The target was a metallopeptidase from Actinomycetes, and the sequence used may represent just one domain of the enzyme.

Target sequence: MGFSALEMWSTELGITVSVAPEPQNSDYESGLAQVEGHEWHVRTGRNTPSKPGAFVAFWQRGVGGQTQPFSDDGMNAGLLVFVRNDVRRGLFRFSAGHLAELGITAADGQPGKRGFRVYPSWCEGLNSQARAMQRAQSSAFEEY

Starting binder, a 93-residue minibinder: MSEEEKKRVIREFLRRRGKRRIFRNLRRIARRIGGENGRELEKLIDKVEENPSNAREFVRYLRESGLKKKFREYYIEDDDDVFDVMQLLREFA

Modelled complex:
Amino acid sequence: MGFSALEMWSTELGITVSVAPEPQNSDYESGLAQVEGHEWHVRTGRNTPSKPGAFVAFWQRGVGGQTQPFSDDGMNAGLLVFVRNDVRRGLFRFSAGHLAELGITAADGQPGKRGFRVYPSWCEGLNSQARAMQRAQSSAFEEY
Amino acid sequence: MSEEEKKRVIREFLRRRGKRRIFRNLRRIARRIGGENGRELEKLIDKVEENPSNAREFVRYLRESGLKKKFREYYIEDDDDVFDVMQLLREFA
């Protein structure tokens, strides 16, 4: 499994990264990366034909072998989600706190999610719910 | 996990996230499949809504009819909660 988006991004920024594959979510190039002294989950979003943005699976195995969301409680620095279209590329850098605010990680009073959609700045024609989510994610997003 | 624990987890998820909406979306996906397979999937989805242990029959049908990949392609384009519930239902297979 390759991490070409992470490698290209790190090369362009002139930073050293290391990454190891995660055992789950491999269709999304899942990994654990060391970036500037901090550990991050890494995913590459998958564009889908009939909806704007990209889908990301982000779940782990529980003690009994069941799928479950990641917990806010043990979250590392956060999650890097690489996205692209034909001509542009970008990165969402979601901190642990941001993931909790978006309801992605599990915590008291919120069950978390096993997958979610991201909306890069280049997505247009969004309905009101998707536009609100794009705004909620925008502080994490940068093109490179 | 035991079957009873799997049912409890699914029922709690559905209660919190919106059971009727999630199953409406699953049935919509079955209608996109269409034909005899679509009609059979709708029946199986109705049975899962009544009792989550019927997920075994539903997931088996998807696998044996060769529709597993196509159904997945449709639900990842749908609601995030549909993706989650499908992960939970697959644990019965």

The site on the target combined strand residues, including F55, Q66, T67 and the stretch from G115 to R117, with loops carrying D27, T48 to K51, K113 and R114. The starting binder met this surface mainly through its fifth and sixth helices. Every structure and every effect on binding described here was computed from predicted complexes, and none was measured. Each candidate was made from the running best and compared with it.

## Candidate 1: position 78

Changing D to F at position 78 was expected to reduce affinity. The binder's D78, in the loop between helices 5 and 6, had formed a backbone hydrogen bond to target K51. With phenylalanine there, no binding pose could be predicted with confidence. A backbone bond needs no particular side chain, so the cause may have been an altered loop shape or the loss of negative charge near a lysine. The starting design remained the running best.

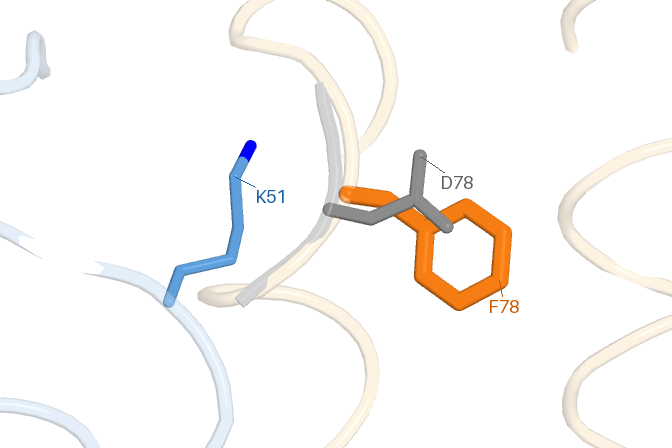
D to F at binder position 78 near target K51, with the old side chain in gray, the new one in orange and target residues in blue. Only one of the repeated predictions is pictured each time, with dashes for its possible hydrogen bonds; some don't hold up in repeat predictions, and the text doesn't count them.

## Candidate 2: position 80

A large drop in affinity was predicted for D to Y at position 80. On helix 6, the binder's D80 had rested against target K113 and F116 and formed a salt bridge with K113. The candidate had no reliable pose. Tyrosine is bulky and uncharged, so it probably gave up the ion pair while crowding a spot suited to a short acid. The change was not kept.

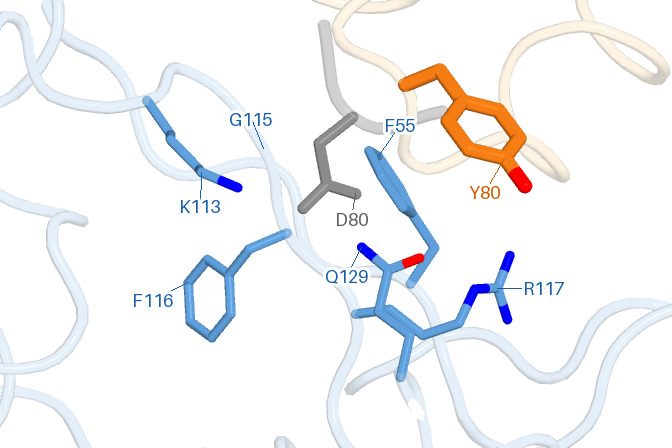
D to Y at binder position 80, laid onto the earlier pose, with target residues including K113 and F116.

## Candidate 3: position 84

The next change, D to S at position 84, was expected to reduce affinity sharply. The binder's D84, one helical turn beyond D80, had lain against target K113 and R114, engaging R114 through both a salt bridge and a hydrogen bond to its backbone. Serine can form hydrogen bonds, but it is shorter and neutral, and the binder could no longer be placed with confidence. This suggested that the carboxylate anchored helix 6 to the basic loop, and D84 stayed.

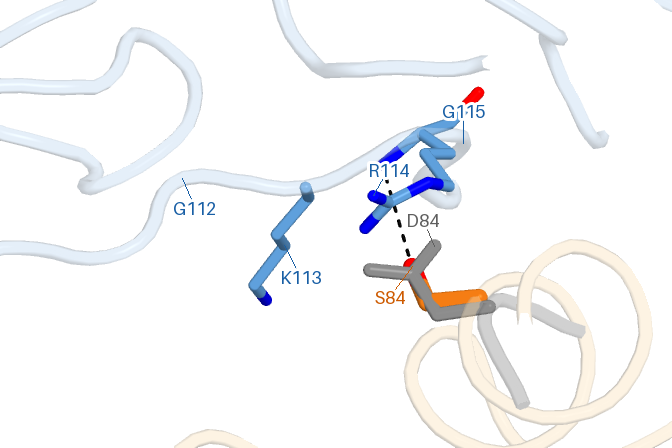
D to S at binder position 84, beside target residues G112 to G115.

## Candidate 4: position 17

With R to Q at position 17, expected affinity was essentially unchanged. The binder's R17, on helix 1, had placed a positive charge near target K113. Glutamine removed that pairing and only grazed target P111, while binder D81 gained a salt bridge with K113. Both effects looked favorable, so the contacts did not explain the lack of benefit. The running best kept its arginine.

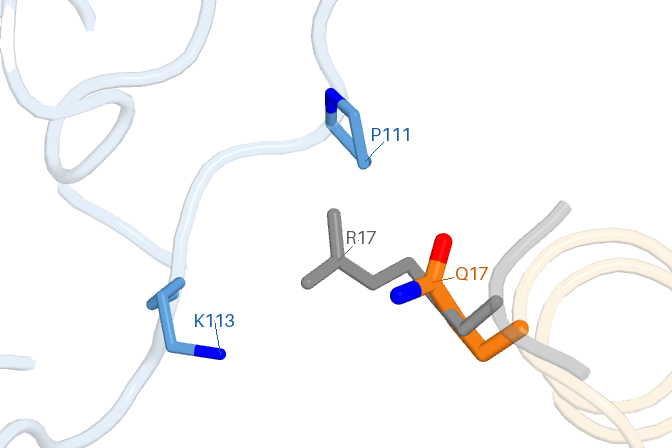
R to Q at binder position 17, with target P111 and K113.

## Candidate 5: positions 77 and 78

Together, E to K at position 77 and D to S at position 78 were expected to reduce affinity greatly. At the end of helix 5, the binder's E77 had packed against target T48 and hydrogen-bonded to S50, and the backbones of both E77 and D78 had bonded to target K51. No dependable pose emerged. Removing two acids and adding a lysine plausibly disfavored the approach to K51, although the blame could not be divided between the changes. Both were dropped.

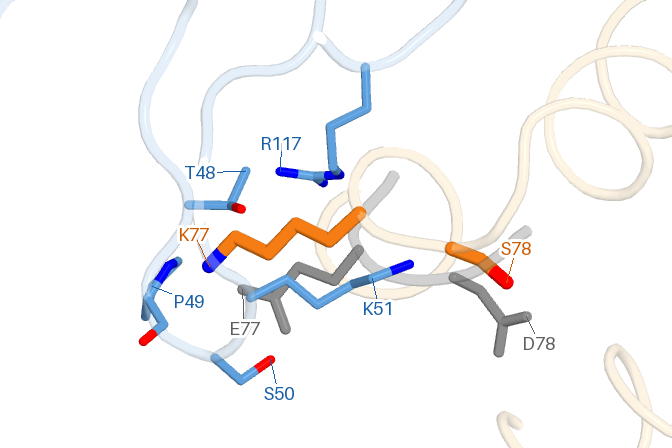
E to K at binder position 77 and D to S at position 78, laid onto the earlier pose, with target T48 to K51 and R117.

## Candidate 6: position 76

Changing I to E at position 76 was expected to enhance affinity. The binder's I76, on helix 5, had packed against target T48 and F55, with a backbone hydrogen bond to R117. Glutamate retained the F55 contact and the backbone bond, and added a hydrogen bond to target Y28 and a salt bridge with target R46. Its methylene groups could apparently still do some of the packing while its charged tip reached partners that isoleucine could not use.

Next door, binder E77 gained hydrogen bonds to target T48 and the S50 backbone and packed against K51, while binder D78 lost its bond to K51. This candidate became the running best.

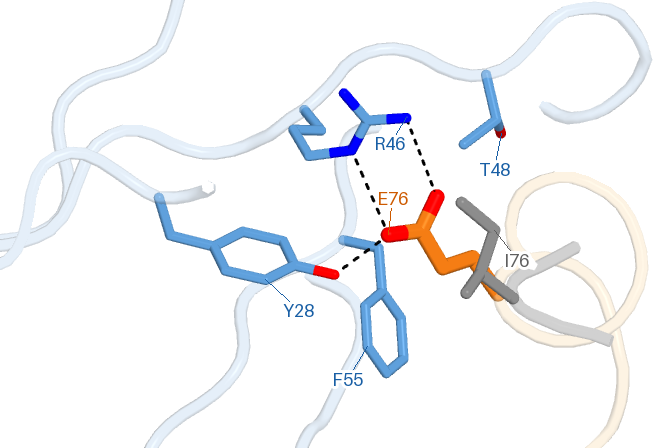
I to E at binder position 76, among target Y28, R46, T48 and F55.

## Candidate 7: positions 84 and 87

Predicted affinity fell steeply with D to N at position 84 and Q to E at position 87. Both original helix 6 residues had touched target R114, with D84 supplying the salt bridge and the hydrogen bond to its backbone. The pose became uncertain. Asparagine resembles aspartate in shape but lacks its charge, so the result fitted the earlier serine candidate, and a new acid one turn away did not rescue it. Harm from E87 itself could not be excluded. Neither change was carried forward.

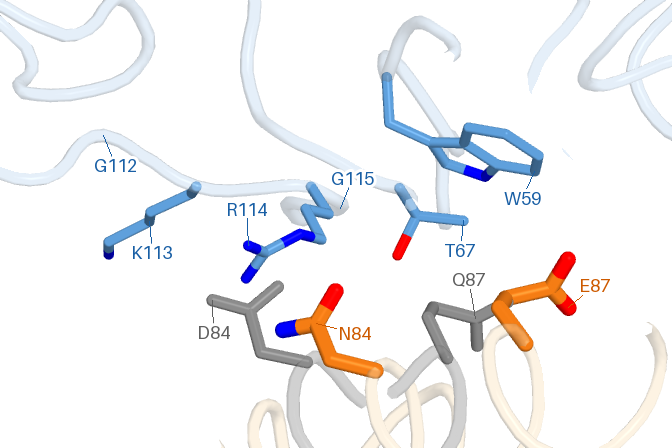
D to N at binder position 84 and Q to E at position 87, with target W59, T67 and G112 to G115.

## Candidate 8: position 87

On its own, Q to V at position 87 was expected to enhance affinity greatly. The binder's glutamine had packed only against target R114, whereas valine also met W59 and T67. An indole ring, a threonine methyl group and the stem of an arginine can form a small nonpolar niche, which probably suited a compact hydrophobic side chain better than a flexible amide. Elsewhere, binder E73 gained contact with target P49, and binder E91 stopped packing against target Q66. V87 joined E76 in the new running best.

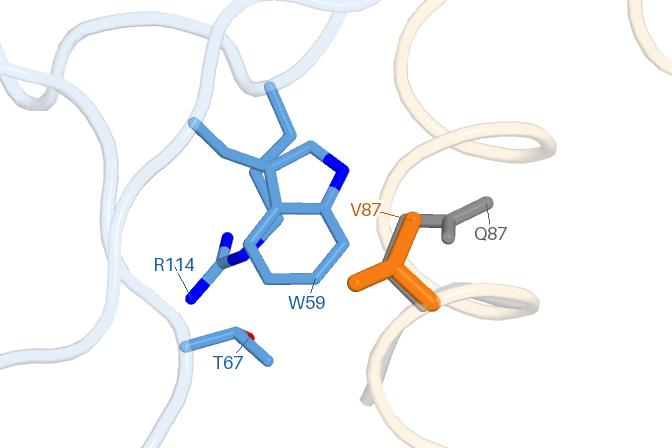
Q to V at binder position 87, with target W59, T67 and R114.

## Candidate 9: position 88

Affinity was expected to decline with L to N at position 88. The binder's L88, on helix 6, had lain against target R114. Asparagine exchanged that contact for a hydrogen bond to target T67, and binder E73 picked up a salt bridge with target R46. The nonpolar cover over the arginine seemed to be worth more than these polar gains, perhaps because polar groups must give up water to pair. Leucine was retained.

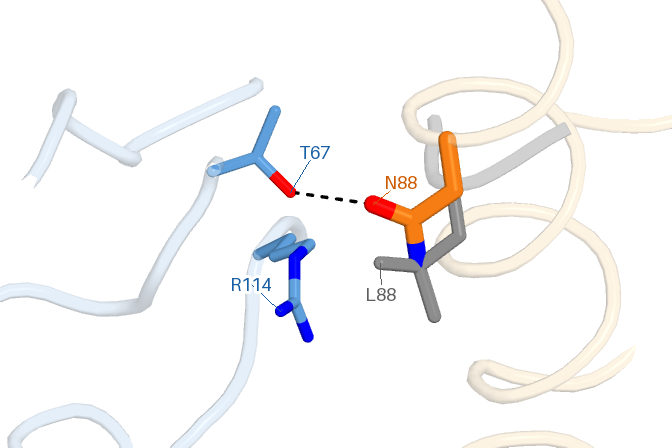
L to N at binder position 88, with target T67 and R114.

## Candidate 10: positions 87 and 91

Combining V to L at position 87 with E to D at position 91 was expected to reduce affinity substantially. In the binder, leucine still touched target W59 and R114 but lost valine's contact with T67. Aspartate kept glutamate's salt bridge with target R61 and its packing on T67, adding contact with Q66 and hydrogen bonds to T67.

Farther away, binder E76 no longer packed against target R46 and T48, binder E73 left target P49, and binder R17 came close to the like charge of target K113. The two changes on helix 6 may have shifted the whole binder at the expense of helix 5, but neither was tested alone. The running best stood.

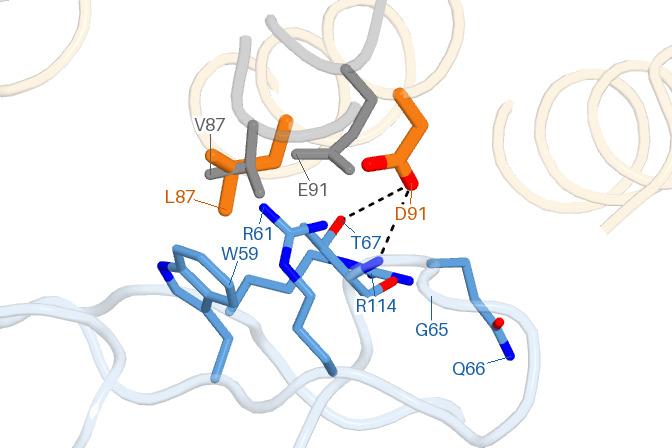
V to L at binder position 87 and E to D at position 91, with target residues including W59, R61, T67 and R114.

## Candidate 11: position 13

For F to T at position 13, the prediction was reduced affinity. The binder's F13, on helix 1, had only brushed target R114, and threonine made no consistent contact. Binder R17 gained a hydrogen bond to the backbone of target G112, and binder D84 packed against target K113. These small differences did not readily account for the loss, so the large ring may have helped support the binder's own fold. F13 was kept.

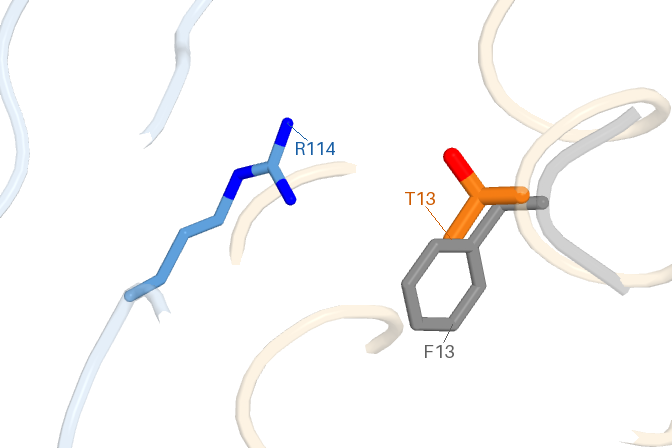
F to T at binder position 13, near target R114.

## Candidate 12: position 69

Changing K to E at position 69 was expected to reduce affinity markedly. The binder's K69, on helix 5, had no lasting contact with the target, while glutamate formed a salt bridge with target R46. However, binder E76 lost its packing against R46 and T48, and binder E77 lost its hydrogen bond to T48. The new acid may have competed for an arginine that was already well paired, disturbing the surrounding network. The change was discarded.

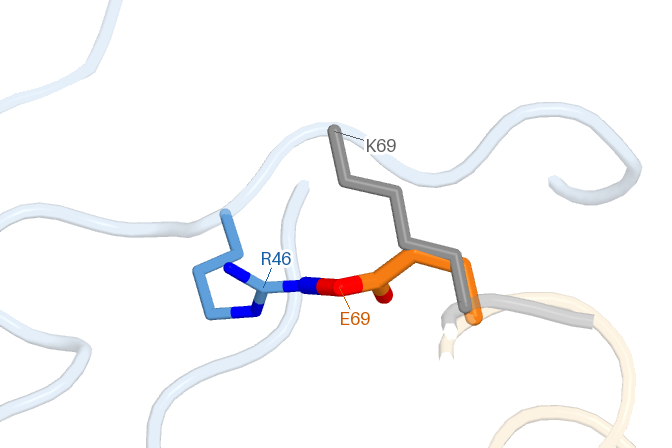
K to E at binder position 69 near target R46, with the old binder laid onto the new pose.

## Candidate 13: positions 9 and 10

The pair V to L at position 9 and I to V at position 10 was expected to enhance affinity. Neither original helix 1 residue had touched the target consistently. Afterward, binder L9 just reached target Q66 and V10 still made no regular contact. So light a touch hardly explained the gain. Repacking within the binder was a possibility, and neither change could be credited separately. Both entered the running best.

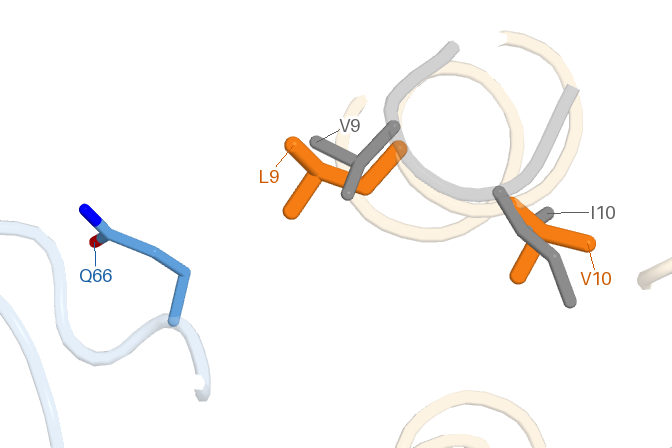
V to L at binder position 9 and I to V at position 10, with target Q66.

## Candidate 14: positions 76 and 84

A severe loss of affinity was expected from E to F at position 76 together with D to M at position 84. The binder's E76 had bonded to target Y28 and R46, and its D84 had held target R114. With both acids replaced by nonpolar side chains, the prediction gave no trustworthy pose. Losing a salt bridge on each helix was a likely cause, though the serine candidate suggested that losing D84 alone could suffice. Both acids stayed.

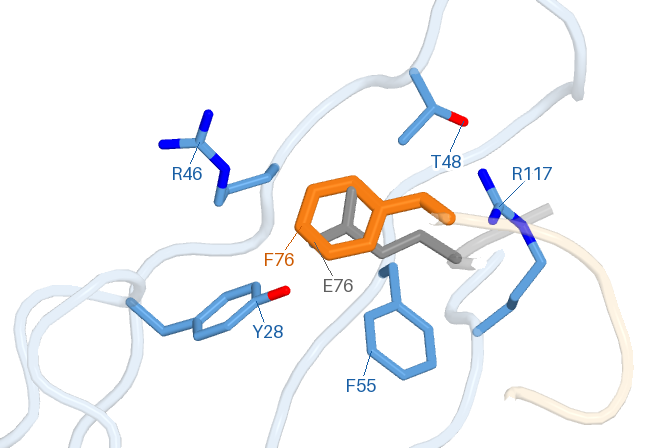
E to F at binder position 76, among target Y28, R46, T48, F55 and R117.

## Candidate 15: position 17

Here R to Y at position 17 was expected to reduce affinity considerably. The binder's R17 had been in faint contact with target P111. Tyrosine packed against that proline, as did the neighboring binder R16. Aromatic rings often pair well with proline, and the contacts left this result unexplained. Since glutamine had been tolerated, the ring's bulk was a likelier problem than the missing charge. The running best was unchanged.

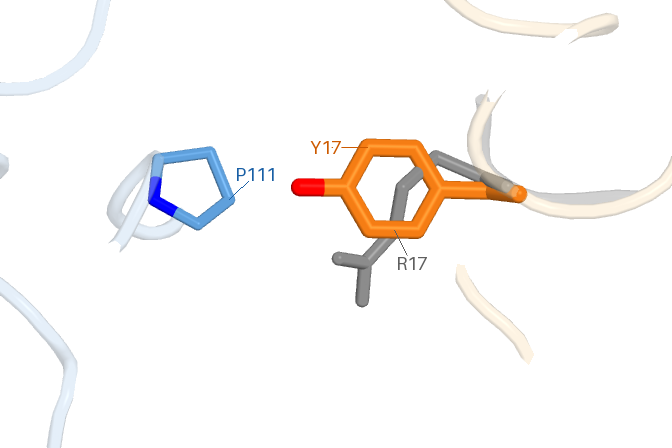
R to Y at binder position 17, beside target P111.

## Candidate 16: position 1

Changing M to V at position 1 was expected to make little difference to affinity. The binder's first residue had touched target Q66, and valine touched both G65 and Q66. Chain ends tend to be mobile, which may be why the extra contact counted for little. Methionine remained.

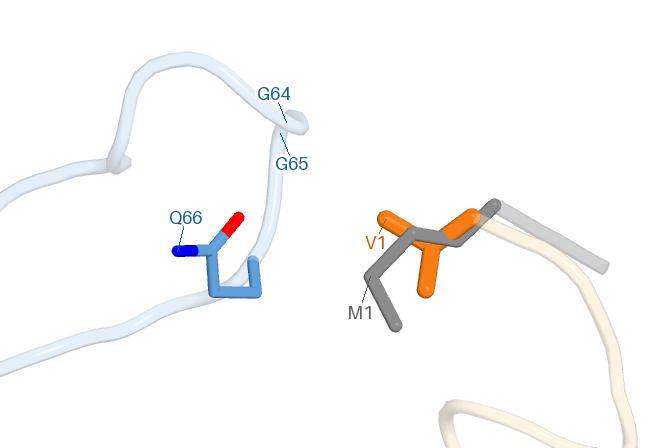
M to V at binder position 1, with target G64, G65 and Q66.

## Candidate 17: position 72

Expected affinity was much lower after R to Y at position 72. The binder's R72, on helix 5, had packed against target D27 and formed a salt bridge with it, despite lying near the positive charge of target R46. Tyrosine made no stable contact. Binder E76 also lost its bonds to target Y28 and R46, and binder R32 its hydrogen bond to target S50. New contacts from binder E73 to target S50 and binder Y75 to target F55 did not compensate. R72 appeared to hold helix 5 where E76 could reach its partners, and it was kept.

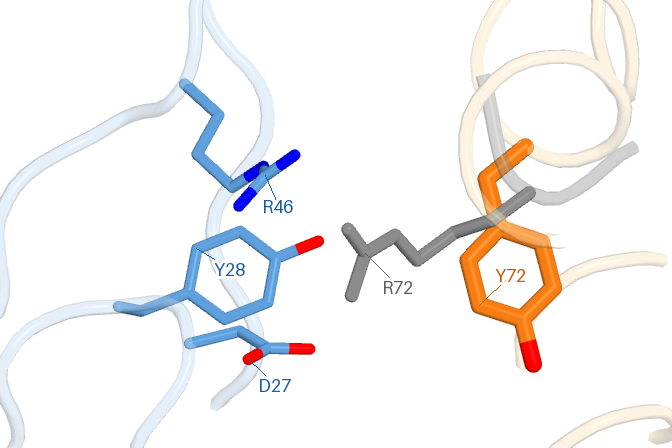
R to Y at binder position 72, with target D27, Y28 and R46.

## The overall best design

Candidate 13 was the overall best. It carried V to L at position 9, I to V at position 10, I to E at position 76 and Q to V at position 87. Its interface was predicted with confidence, and its expected affinity was far above that of the starting design.

Final sequence: MSEEEKKRLVREFLRRRGKRRIFRNLRRIARRIGGENGRELEKLIDKVEENPSNAREFVRYLRESGLKKKFREYYEEDDDDVFDVMVLLREFA

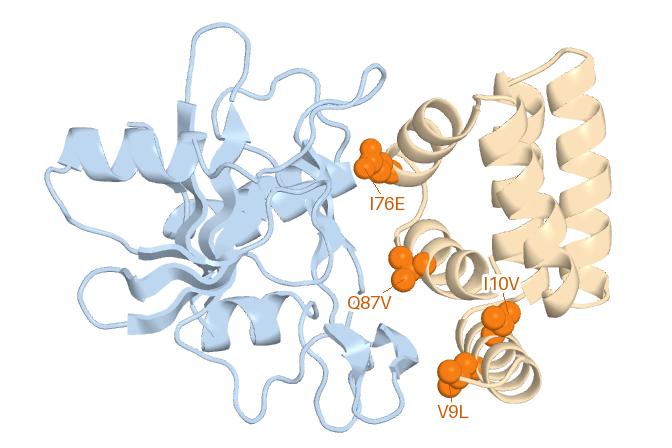
The whole final complex, with the target in pale blue, the binder in pale orange and side chains that differ from the start as orange spheres.

## What the target wanted from a binder

The predictions favored well-placed acids facing a largely basic site. On binder helix 6, these were D80 for target K113 and D84 for target R114, with E91 also pairing with target R61. On helix 5, E76 joined target Y28 and R46, E77 bonded to the target loop from T48 to K51, and R72 supplied a positive partner for target D27.

Between the helix 6 acids, the predictions favored nonpolar side chains: a compact valine at binder position 87 against target W59, T67 and R114, and leucine at 88 over R114. Binder F83 lay against target F55 and A57 but was never varied. On helix 1, the preferred combination was L9 with V10, alongside the original F13.

The changes to avoid, by these predictions, were those that removed the anchoring charges, put aromatic rings at binder positions 17, 72, 78 or 80, or added an acid at 69 to compete for target R46. A new hydrogen bond or salt bridge did not by itself raise expected affinity, least of all when it came at the cost of the network around binder E76.